The target was a DUF5615 domain-containing protein from Bacteria, and the binder was a minibinder of 86 residues.

Target sequence: MKFKLDENFGTRTQEIFRAAGHDIQTVRSQELQGCLDRNLYEVCCKEQRCLITLDLDFADVISFPPCSASGIVVIRIPRNPGFALLEQLVLQFLQLLTQMPVEKKLWIVEVGRIRIHQSEAGK

Starting binder sequence: QKKKRFRISFEEFLEIFFELYDEAKKMGLSSSEIADIFTSFIKAGTLDVESDYVSIDKKILEKFFAKYGEKFEAIRKLKEIYLKQQ

The predicted pose of the binder on its target:
């Protein structure tokens, strides 16, 4: 599957995605960081990449409709994370992805659970 | 329920994961072969981030040992941990 990882995903998390056979691209060298979340969302839509981000702003489905994207995944890291918690949450996401599609949906990955935002009924 | 699942700490699971990945790259496996190994490994585990462990079906794990245990040091290491728990 094709993903866009925001600037918070370093080499180890990228290797986890690649080891599982995913095509990933990062925004690490993007010049106008934090300038416009809209630009990142629009790039993901154009490139047909599922966004993987730590930024809860992308969980606003009115501002960033997942149905117009290949999906949006927001990973919520608690304050003072333990050893390799981001890698743990990435693996939890990838495990569920083997069972359920993320395309056109919003997934919120938290410690102990993954919440899936449902589209409007009938569509 | 299947009553025999193997558990390891998430830290040990990650160590084995990355050791296996490094070995697979050094051996020159294709991207398809690497993805098959790791997708199967990820599907096998039930991750409990809150309790800090990974639970793996023993039948799946024994297939891993049979297929990869002679080839990869990381899988041999995992097999040793598994046998100590039996």
């Amino acid at each position: 599957m094709k993903f866009k990882l925001d600037e918070n995903f370093g080499t180890r998390t990228q290797e986890i995605f690649r080891a599982a056979g995913h095509d990933i691209q990062t925004v690490r060298s993007q010049e106008l960081q934090g300038c416009l979340d809209r630009n990142l969302y629009e790039v993901c839509c154009k490139e047909q990449r599922c966004l993987i981000t730590l930024d809860l702003d992308f969980a606003d489905v009115i501002s960033f409709p997942p149905c117009s994207a290949s999906g949006i995944v927001v990973i919520r890291i608690p304050r003072n994370p333990g050893f390799a918690l981001l890698e743990q949450l990435v693996l939890q996401f990838l495990q569920l992805l083997t069972q359920m599609p993320v395309e056109k949906k919003l997934w919120i990955v938290e410690v102990g659970r993954i919440r899936i935002h449902q589209s409007e009924a009938g569509k | 329920q299947k009553k025999k699942r193997f558990r390891i700490s998430f830290e040990e699971f990650l160590e084995i994961f990355f050791e296996l990945y490094d070995e697979a790259k050094k051996m020159g496996l294709s991207s398809s072969e690497i993805a098959d190994i790791f997708t199967s490994f990820i599907k096998a585990g039930t991750l409990d981030v809150e309790s800090d462990y990974v639970s793996i079906d023993k039948k799946i794990l024994e297939k891993f040992f049979a297929k990869y245990g002679e080839k990869f040091e990381a899988i041999r290491k995992l097999k040793e941990i598994y046998l100590k728990q039996q």

All structures and outcomes below were computed, not measured: each outcome is a prediction of binding, based on how a model rated the interface.

The first candidate carried E11Y/L14M/A35L, and its modelled interface deteriorated sharply, so the parent sequence stood. In the parent, two of these residues lay on the binder's first helix, where Glu11 packed against the target's Phe83 and Leu14 against its Glu87. Ala35, on the second helix, only grazed the target's Ala19, Ala20 and Gly21. None of the three replacements settled into a reliable position. Leucine is much larger than alanine, so crowding at position 35 may have contributed, but the three swaps were not separated.

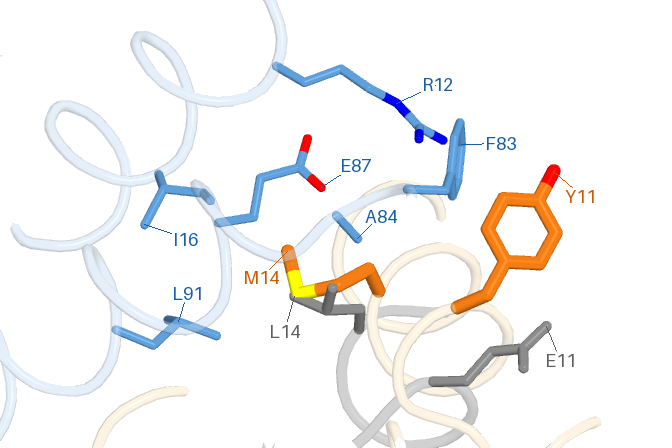
Close-up of E11Y and L14M near the target's Arg12, Ile16, Phe83, Ala84, Glu87 and Leu91, with the old side chains gray, the new ones orange and the target's residues blue. Dashes in these pictures mark polar contacts in a single prediction; the text counts only contacts that most of the models share.

Y21K was tried alone, and the modelled interface deteriorated; the swap was dropped. Binder Tyr21, on the first helix, had packed on the target's Glu15 and Ala19. Lys21 kept only the Ala19 contact, and binder Ile34 lost its own contact with that same alanine. A likely reason is that lysine gave up the broad aromatic surface that tyrosine had offered.

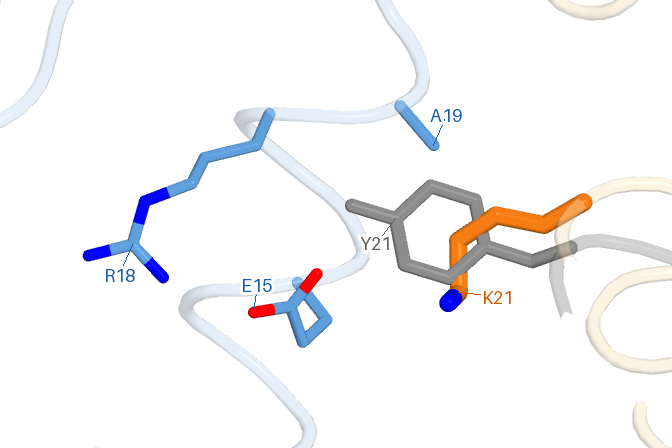
Close-up of Y21K beside the target's Glu15, Arg18 and Ala19.

In the next candidate, E11H/Y21N/T46A, the modelled interface again deteriorated, and the parent sequence was kept. Glu11 and Tyr21 had held the target's Phe83 and its Glu15 and Ala19, respectively, while Thr46, on the binder's second strand, made only marginal contact with the target's Gln95. No new side chain was placed with confidence. Asparagine is small and has no aromatic ring, which probably suited position 21 poorly, though the blame cannot be divided among the three.

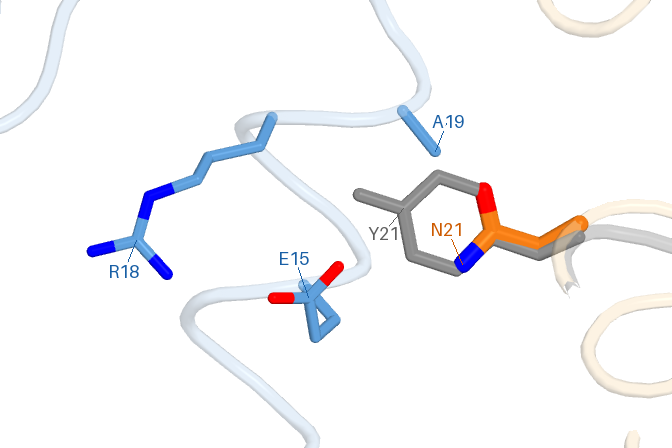
Close-up of Y21N beside the target's Glu15, Arg18 and Ala19.

A35I/T39I put two isoleucines on the second helix, and the modelled interface deteriorated badly. The parent sequence remained in place. Its Ala35 lay lightly against the target's Ala19, Ala20 and Gly21, and its Thr39 against Ala20 and Thr98. Neither isoleucine found a trustworthy pose. Both are bulkier than the residues they replaced, so the space here may have been too tight for them.

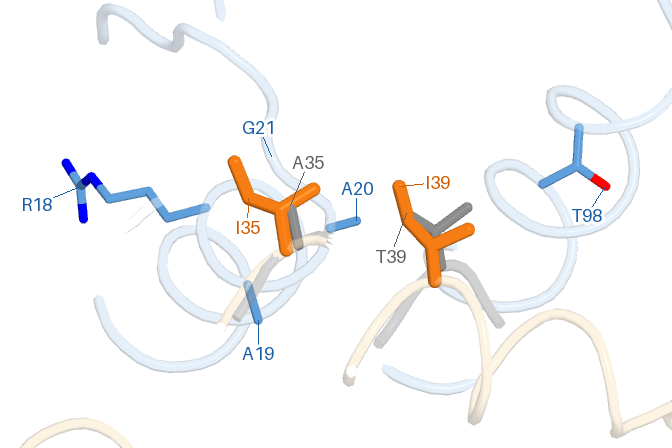
Close-up of A35I and T39I, with the variant laid onto the earlier design's pose, near the target's Arg18, Ala19, Ala20, Gly21 and Thr98.

With G45S, a single swap in a binder loop, the modelled interface improved greatly, and Ser45 was carried forward. The residue's backbone hydrogen-bonded to the target's Gln95 both before and after. Elsewhere, binder Glu50 gained a contact with the target's Gly112, while binder Phe10 lost its contacts with Glu87 and Leu91. These changes do not account for so large a gain.

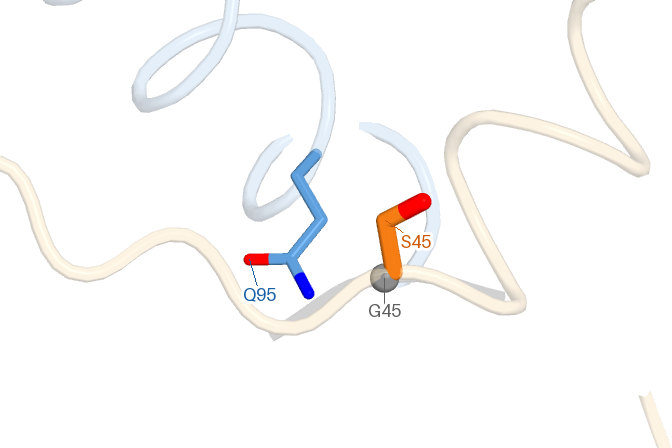
Close-up of G45S beside the target's Gln95.

F17Y, on the first helix, left the modelled interface about where it had been, and the parent sequence kept its phenylalanine. Phe17 had packed on the target's Ile16, Ala19 and Leu91. Tyr17 held all three and added a side-chain hydrogen bond to the backbone of Ile16. The added polar contact brought no clear predicted benefit, perhaps because the aromatic packing was already in place.

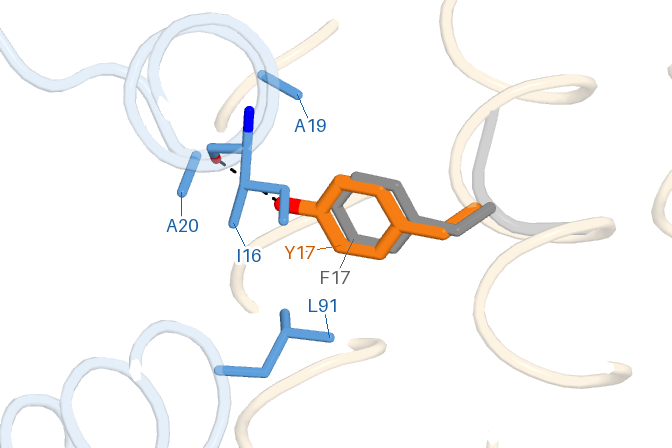
Close-up of F17Y beside the target's Ile16, Ala19, Ala20 and Leu91.

F38T/D52Q altered the second helix and the third strand together; the modelled interface improved, and both swaps entered the parent sequence. Phe38 had packed on the target's Ala19. Thr38 still did, and its side chain also hydrogen-bonded to that residue's backbone. Asp52 had scarcely met the target's Gln88, whereas Gln52 hydrogen-bonded to it. Both new side chains are polar and uncharged, which plausibly suited these hydrogen bonds, but the pair was not tested apart.

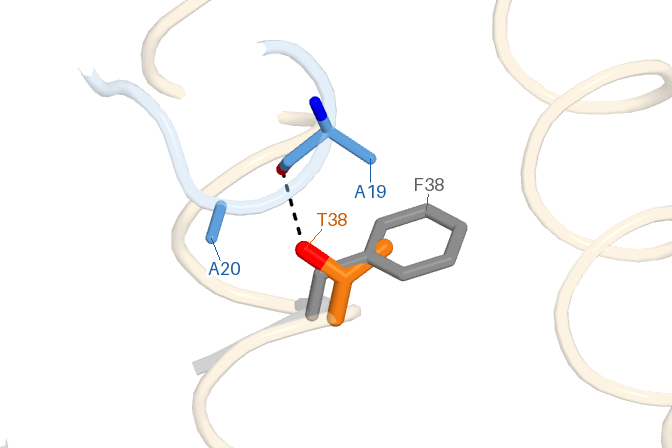
Close-up of F38T beside the target's Ala19 and Ala20.

The pair Y21F/I42V came next, and the modelled interface deteriorated sharply, leaving the parent sequence unchanged. Phe21 kept the contact with the target's Ala19 but exchanged Glu15 for Arg18. On the second helix, Val42 still packed on Leu91 and Gln95, as Ile42 had, and its backbone gained a hydrogen bond to Gln95. Binder Phe13 and Leu14, however, both lost Leu91. Phenylalanine lacks tyrosine's polar hydroxyl and valine is smaller than isoleucine; either loss could have mattered.

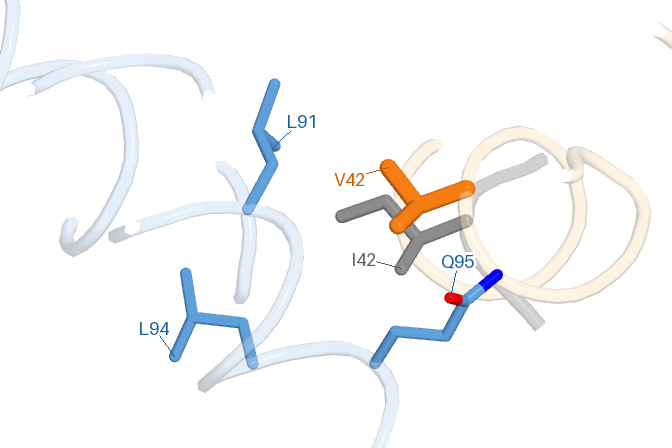
Close-up of I42V beside the target's Leu91, Leu94 and Gln95.

Q52N was tested by itself, and a sharp deterioration of the modelled interface followed. Gln52 was retained. Both residues hydrogen-bonded to the target's Gln88, and the only recorded loss was the contact between binder Phe17 and the target's Leu91. Since asparagine carries the same amide on a shorter side chain, length may have been what counted, although the contacts alone do not show why the drop was so large.

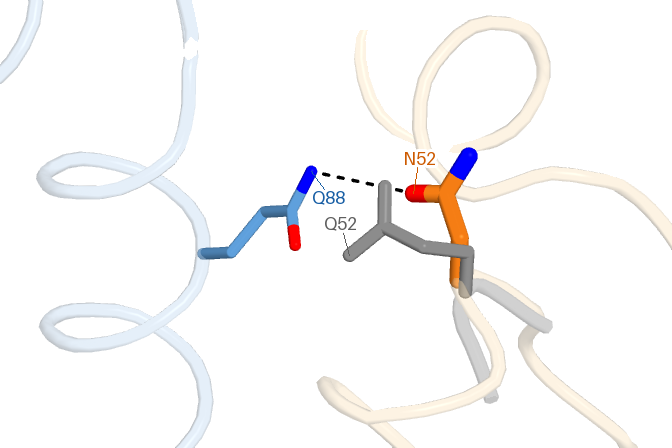
Close-up of Q52N beside the target's Gln88.

F17Y was tried again, now in the newer parent sequence, and this time the modelled interface deteriorated. Phe17 stayed. Tyr17 hydrogen-bonded to the backbones of the target's Ile16 and Ala20 and still packed on Ile16 and Ala19, but it lost Leu91. Binder Gln52 also lost its hydrogen bond to Gln88. The extra hydroxyl again made polar contacts without a predicted gain, so its value seemed at best to depend on the surrounding sequence.

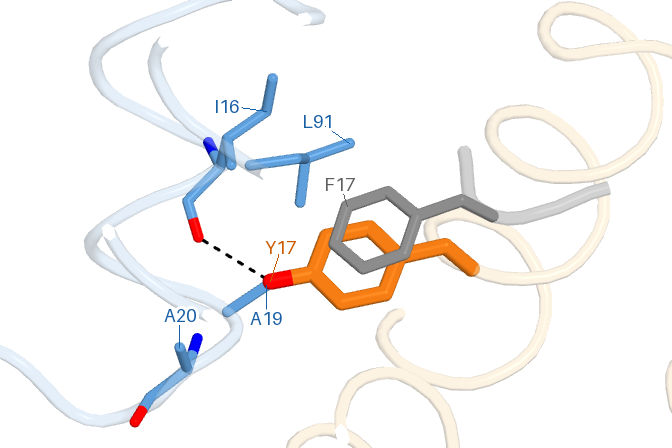
Close-up of F17Y in the newer parent sequence, beside the target's Ile16, Ala19, Ala20 and Leu91.

For E15D/D48L/Q52N, the modelled interface deteriorated, and none of the swaps was adopted. Binder residues 15 and 48, on the first helix and second strand, had no steady contact with the target before or after. Asn52 kept the hydrogen bond to the target's Gln88. Binder Phe13, Leu14 and Phe17 all lost Leu91, while Phe10 gained it. Shortening Gln52 had already been unfavorable alone and may have been so here, but the other two swaps cannot be cleared.

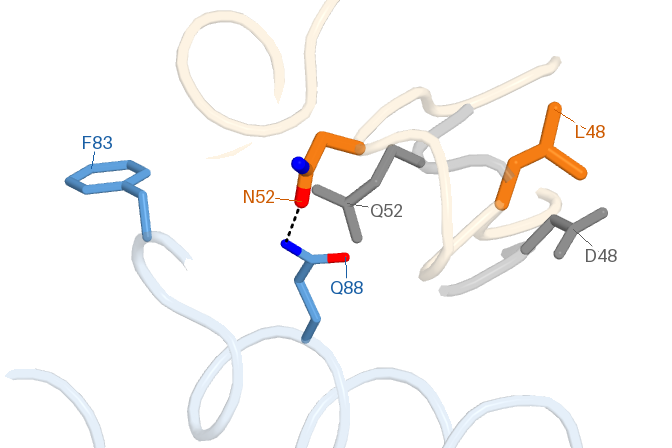
Close-up of D48L and Q52N near the target's Phe83 and Gln88.

A35G returned to the second helix as a lone swap, and the modelled interface deteriorated. Ala35 was kept. It had packed on the target's Ala20, whereas Gly35 only brushed Ala19, Ala20 and Gly21. Removing even one methyl group probably cost some packing. Several contacts gained elsewhere, including binder Phe10 on Leu91 and Thr39 on Thr98, did not make up for it.

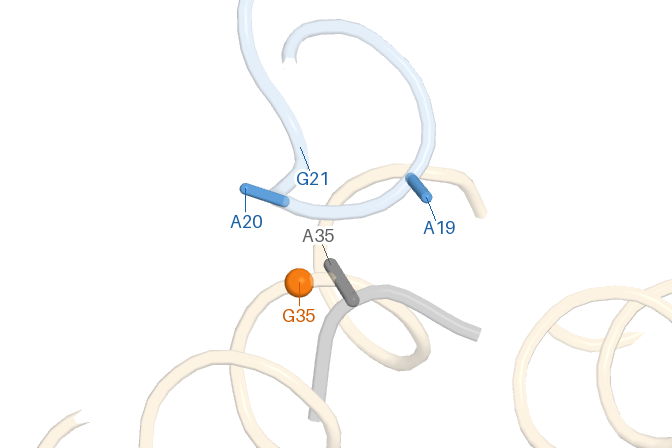
Close-up of A35G beside the target's Ala19, Ala20 and Gly21.

F18L/A35G/Q52N combined three swaps, and its modelled interface deteriorated too, so the parent sequence was unchanged. Phe18, on the first helix, had packed on the target's Arg12 and Ile16; Leu18 made only faint contact there. Gly35 again lost its firm hold on Ala20, and Asn52 kept its hydrogen bond to Gln88. Leucine lacks an aromatic ring, a possible handicap at position 18, but A35G and Q52N had each been unfavorable alone.

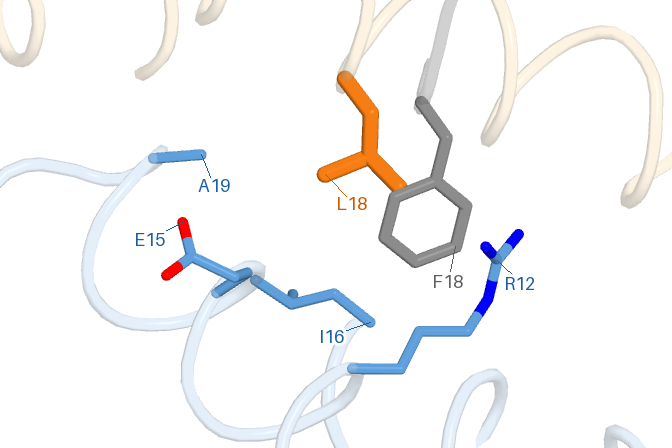
Close-up of F18L, from the candidate with A35G and Q52N, beside the target's Arg12, Glu15, Ile16 and Ala19.

F18L/A35G left Gln52 intact, yet the modelled interface still deteriorated, and neither swap was kept. Leu18 now packed on the target's Ile16 but not on Arg12, and Gly35 remained loosely placed against Ala19, Ala20 and Gly21. Binder Ile42 also lost Leu91. Restoring Gln52 was therefore not enough to rescue the combination; the lost aromatic surface at position 18 may have added to the cost of glycine at 35.

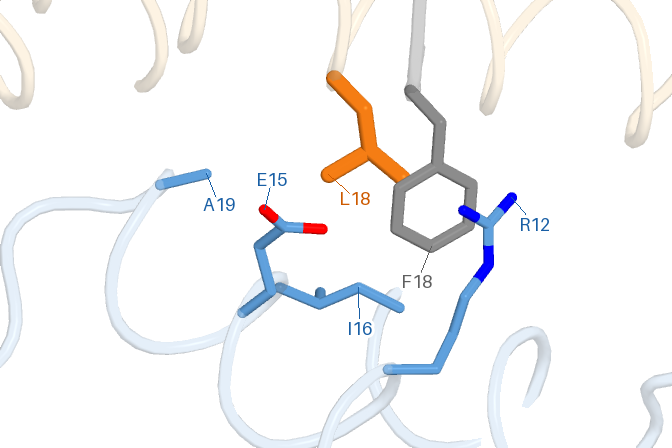
Close-up of F18L, from the candidate with A35G, beside the target's Arg12, Glu15, Ile16 and Ala19.

F13W/A35G/L47F joined two aromatic swaps to the glycine, and the modelled interface improved; all three became part of the parent sequence. Trp13, on the first helix, packed on the target's Leu91 as Phe13 had. Phe47, on the second strand, kept Leu91 and Gln95 and added Gln92. Binder Phe10 gained Ala84, Glu87 and Leu91. Because A35G alone had been unfavorable, the larger aromatic surfaces probably helped, though their shares are unknown.

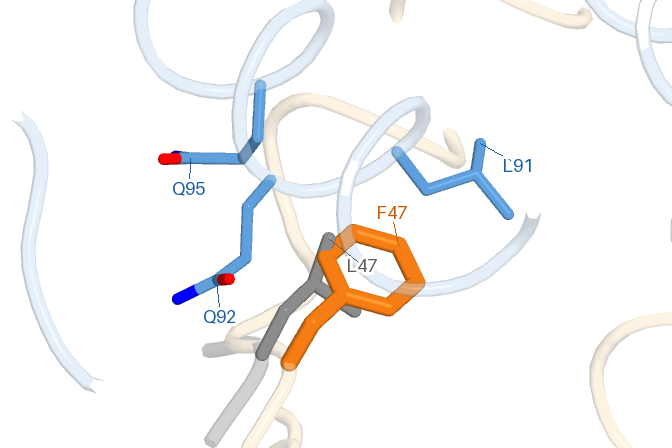
Close-up of L47F beside the target's Leu91, Gln92 and Gln95.

Y21L/I42L/V49G was built on that sequence, and the modelled interface deteriorated sharply; the swaps were rejected. Leu21 packed on the target's Glu15 and Ala19, but Leu42 and Gly49 kept only weak contacts where Ile42 had held Leu91, Leu94 and Gln95, and Val49 had held Gln88, Leu89 and Val111. A new salt bridge from binder Lys25 to Glu15 did not compensate. Glycine's lack of a side chain offers one plausible reason.

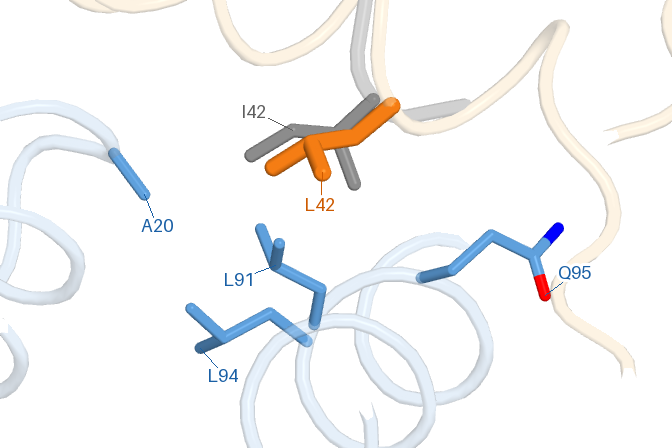
Close-up of I42L beside the target's Ala20, Leu91, Leu94 and Gln95.

The best design overall was thus the parent sequence carrying F13W, A35G, F38T, G45S, L47F and D52Q, with a modelled interface far better than that of the start.

Final binder sequence: QKKKRFRISFEEWLEIFFELYDEAKKMGLSSSEIGDITTSFIKASTFDVESQYVSIDKKILEKFFAKYGEKFEAIRKLKEIYLKQQ

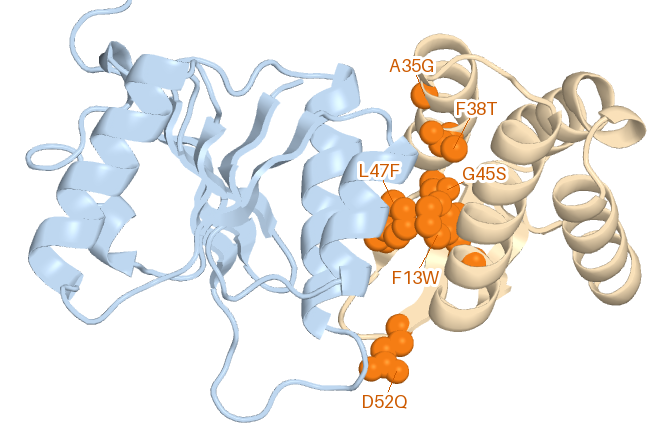
The whole final complex, with the target pale blue, the binder pale orange and the side chains that differ from the start shown as orange spheres.

Taken together, the predictions favored a binder that laid nonpolar, largely aromatic side chains over the target's two helices. Phe10, Trp13, Ile42 and Phe47 met the helix around Leu91, while Phe17, Phe18 and Tyr21 covered the one around Ile16 and Ala19. Tyrosine at 17 brought no gain in either background. Every replacement of Tyr21 accompanied a decline, but only lysine was tested alone. Leucine at 18 and the changes to Ile42 also looked unfavorable, though always in company.

Beside Ala19, Ala20 and Gly21, the predictions favored small residues on the binder's second helix: candidates with leucine or isoleucine at 35 did badly, and glycine was favorable only alongside F13W and L47F. Thr38 and Gln52 offered polar side chains at the edges, and shortening Gln52 to asparagine was clearly unfavorable on its own. Serine at 45 was the best-supported single swap, even though its contacts did not explain why. What the predictions advised against was bulk near the small residues, lost aromatic surface on the first helix, and a shortened side chain at 52.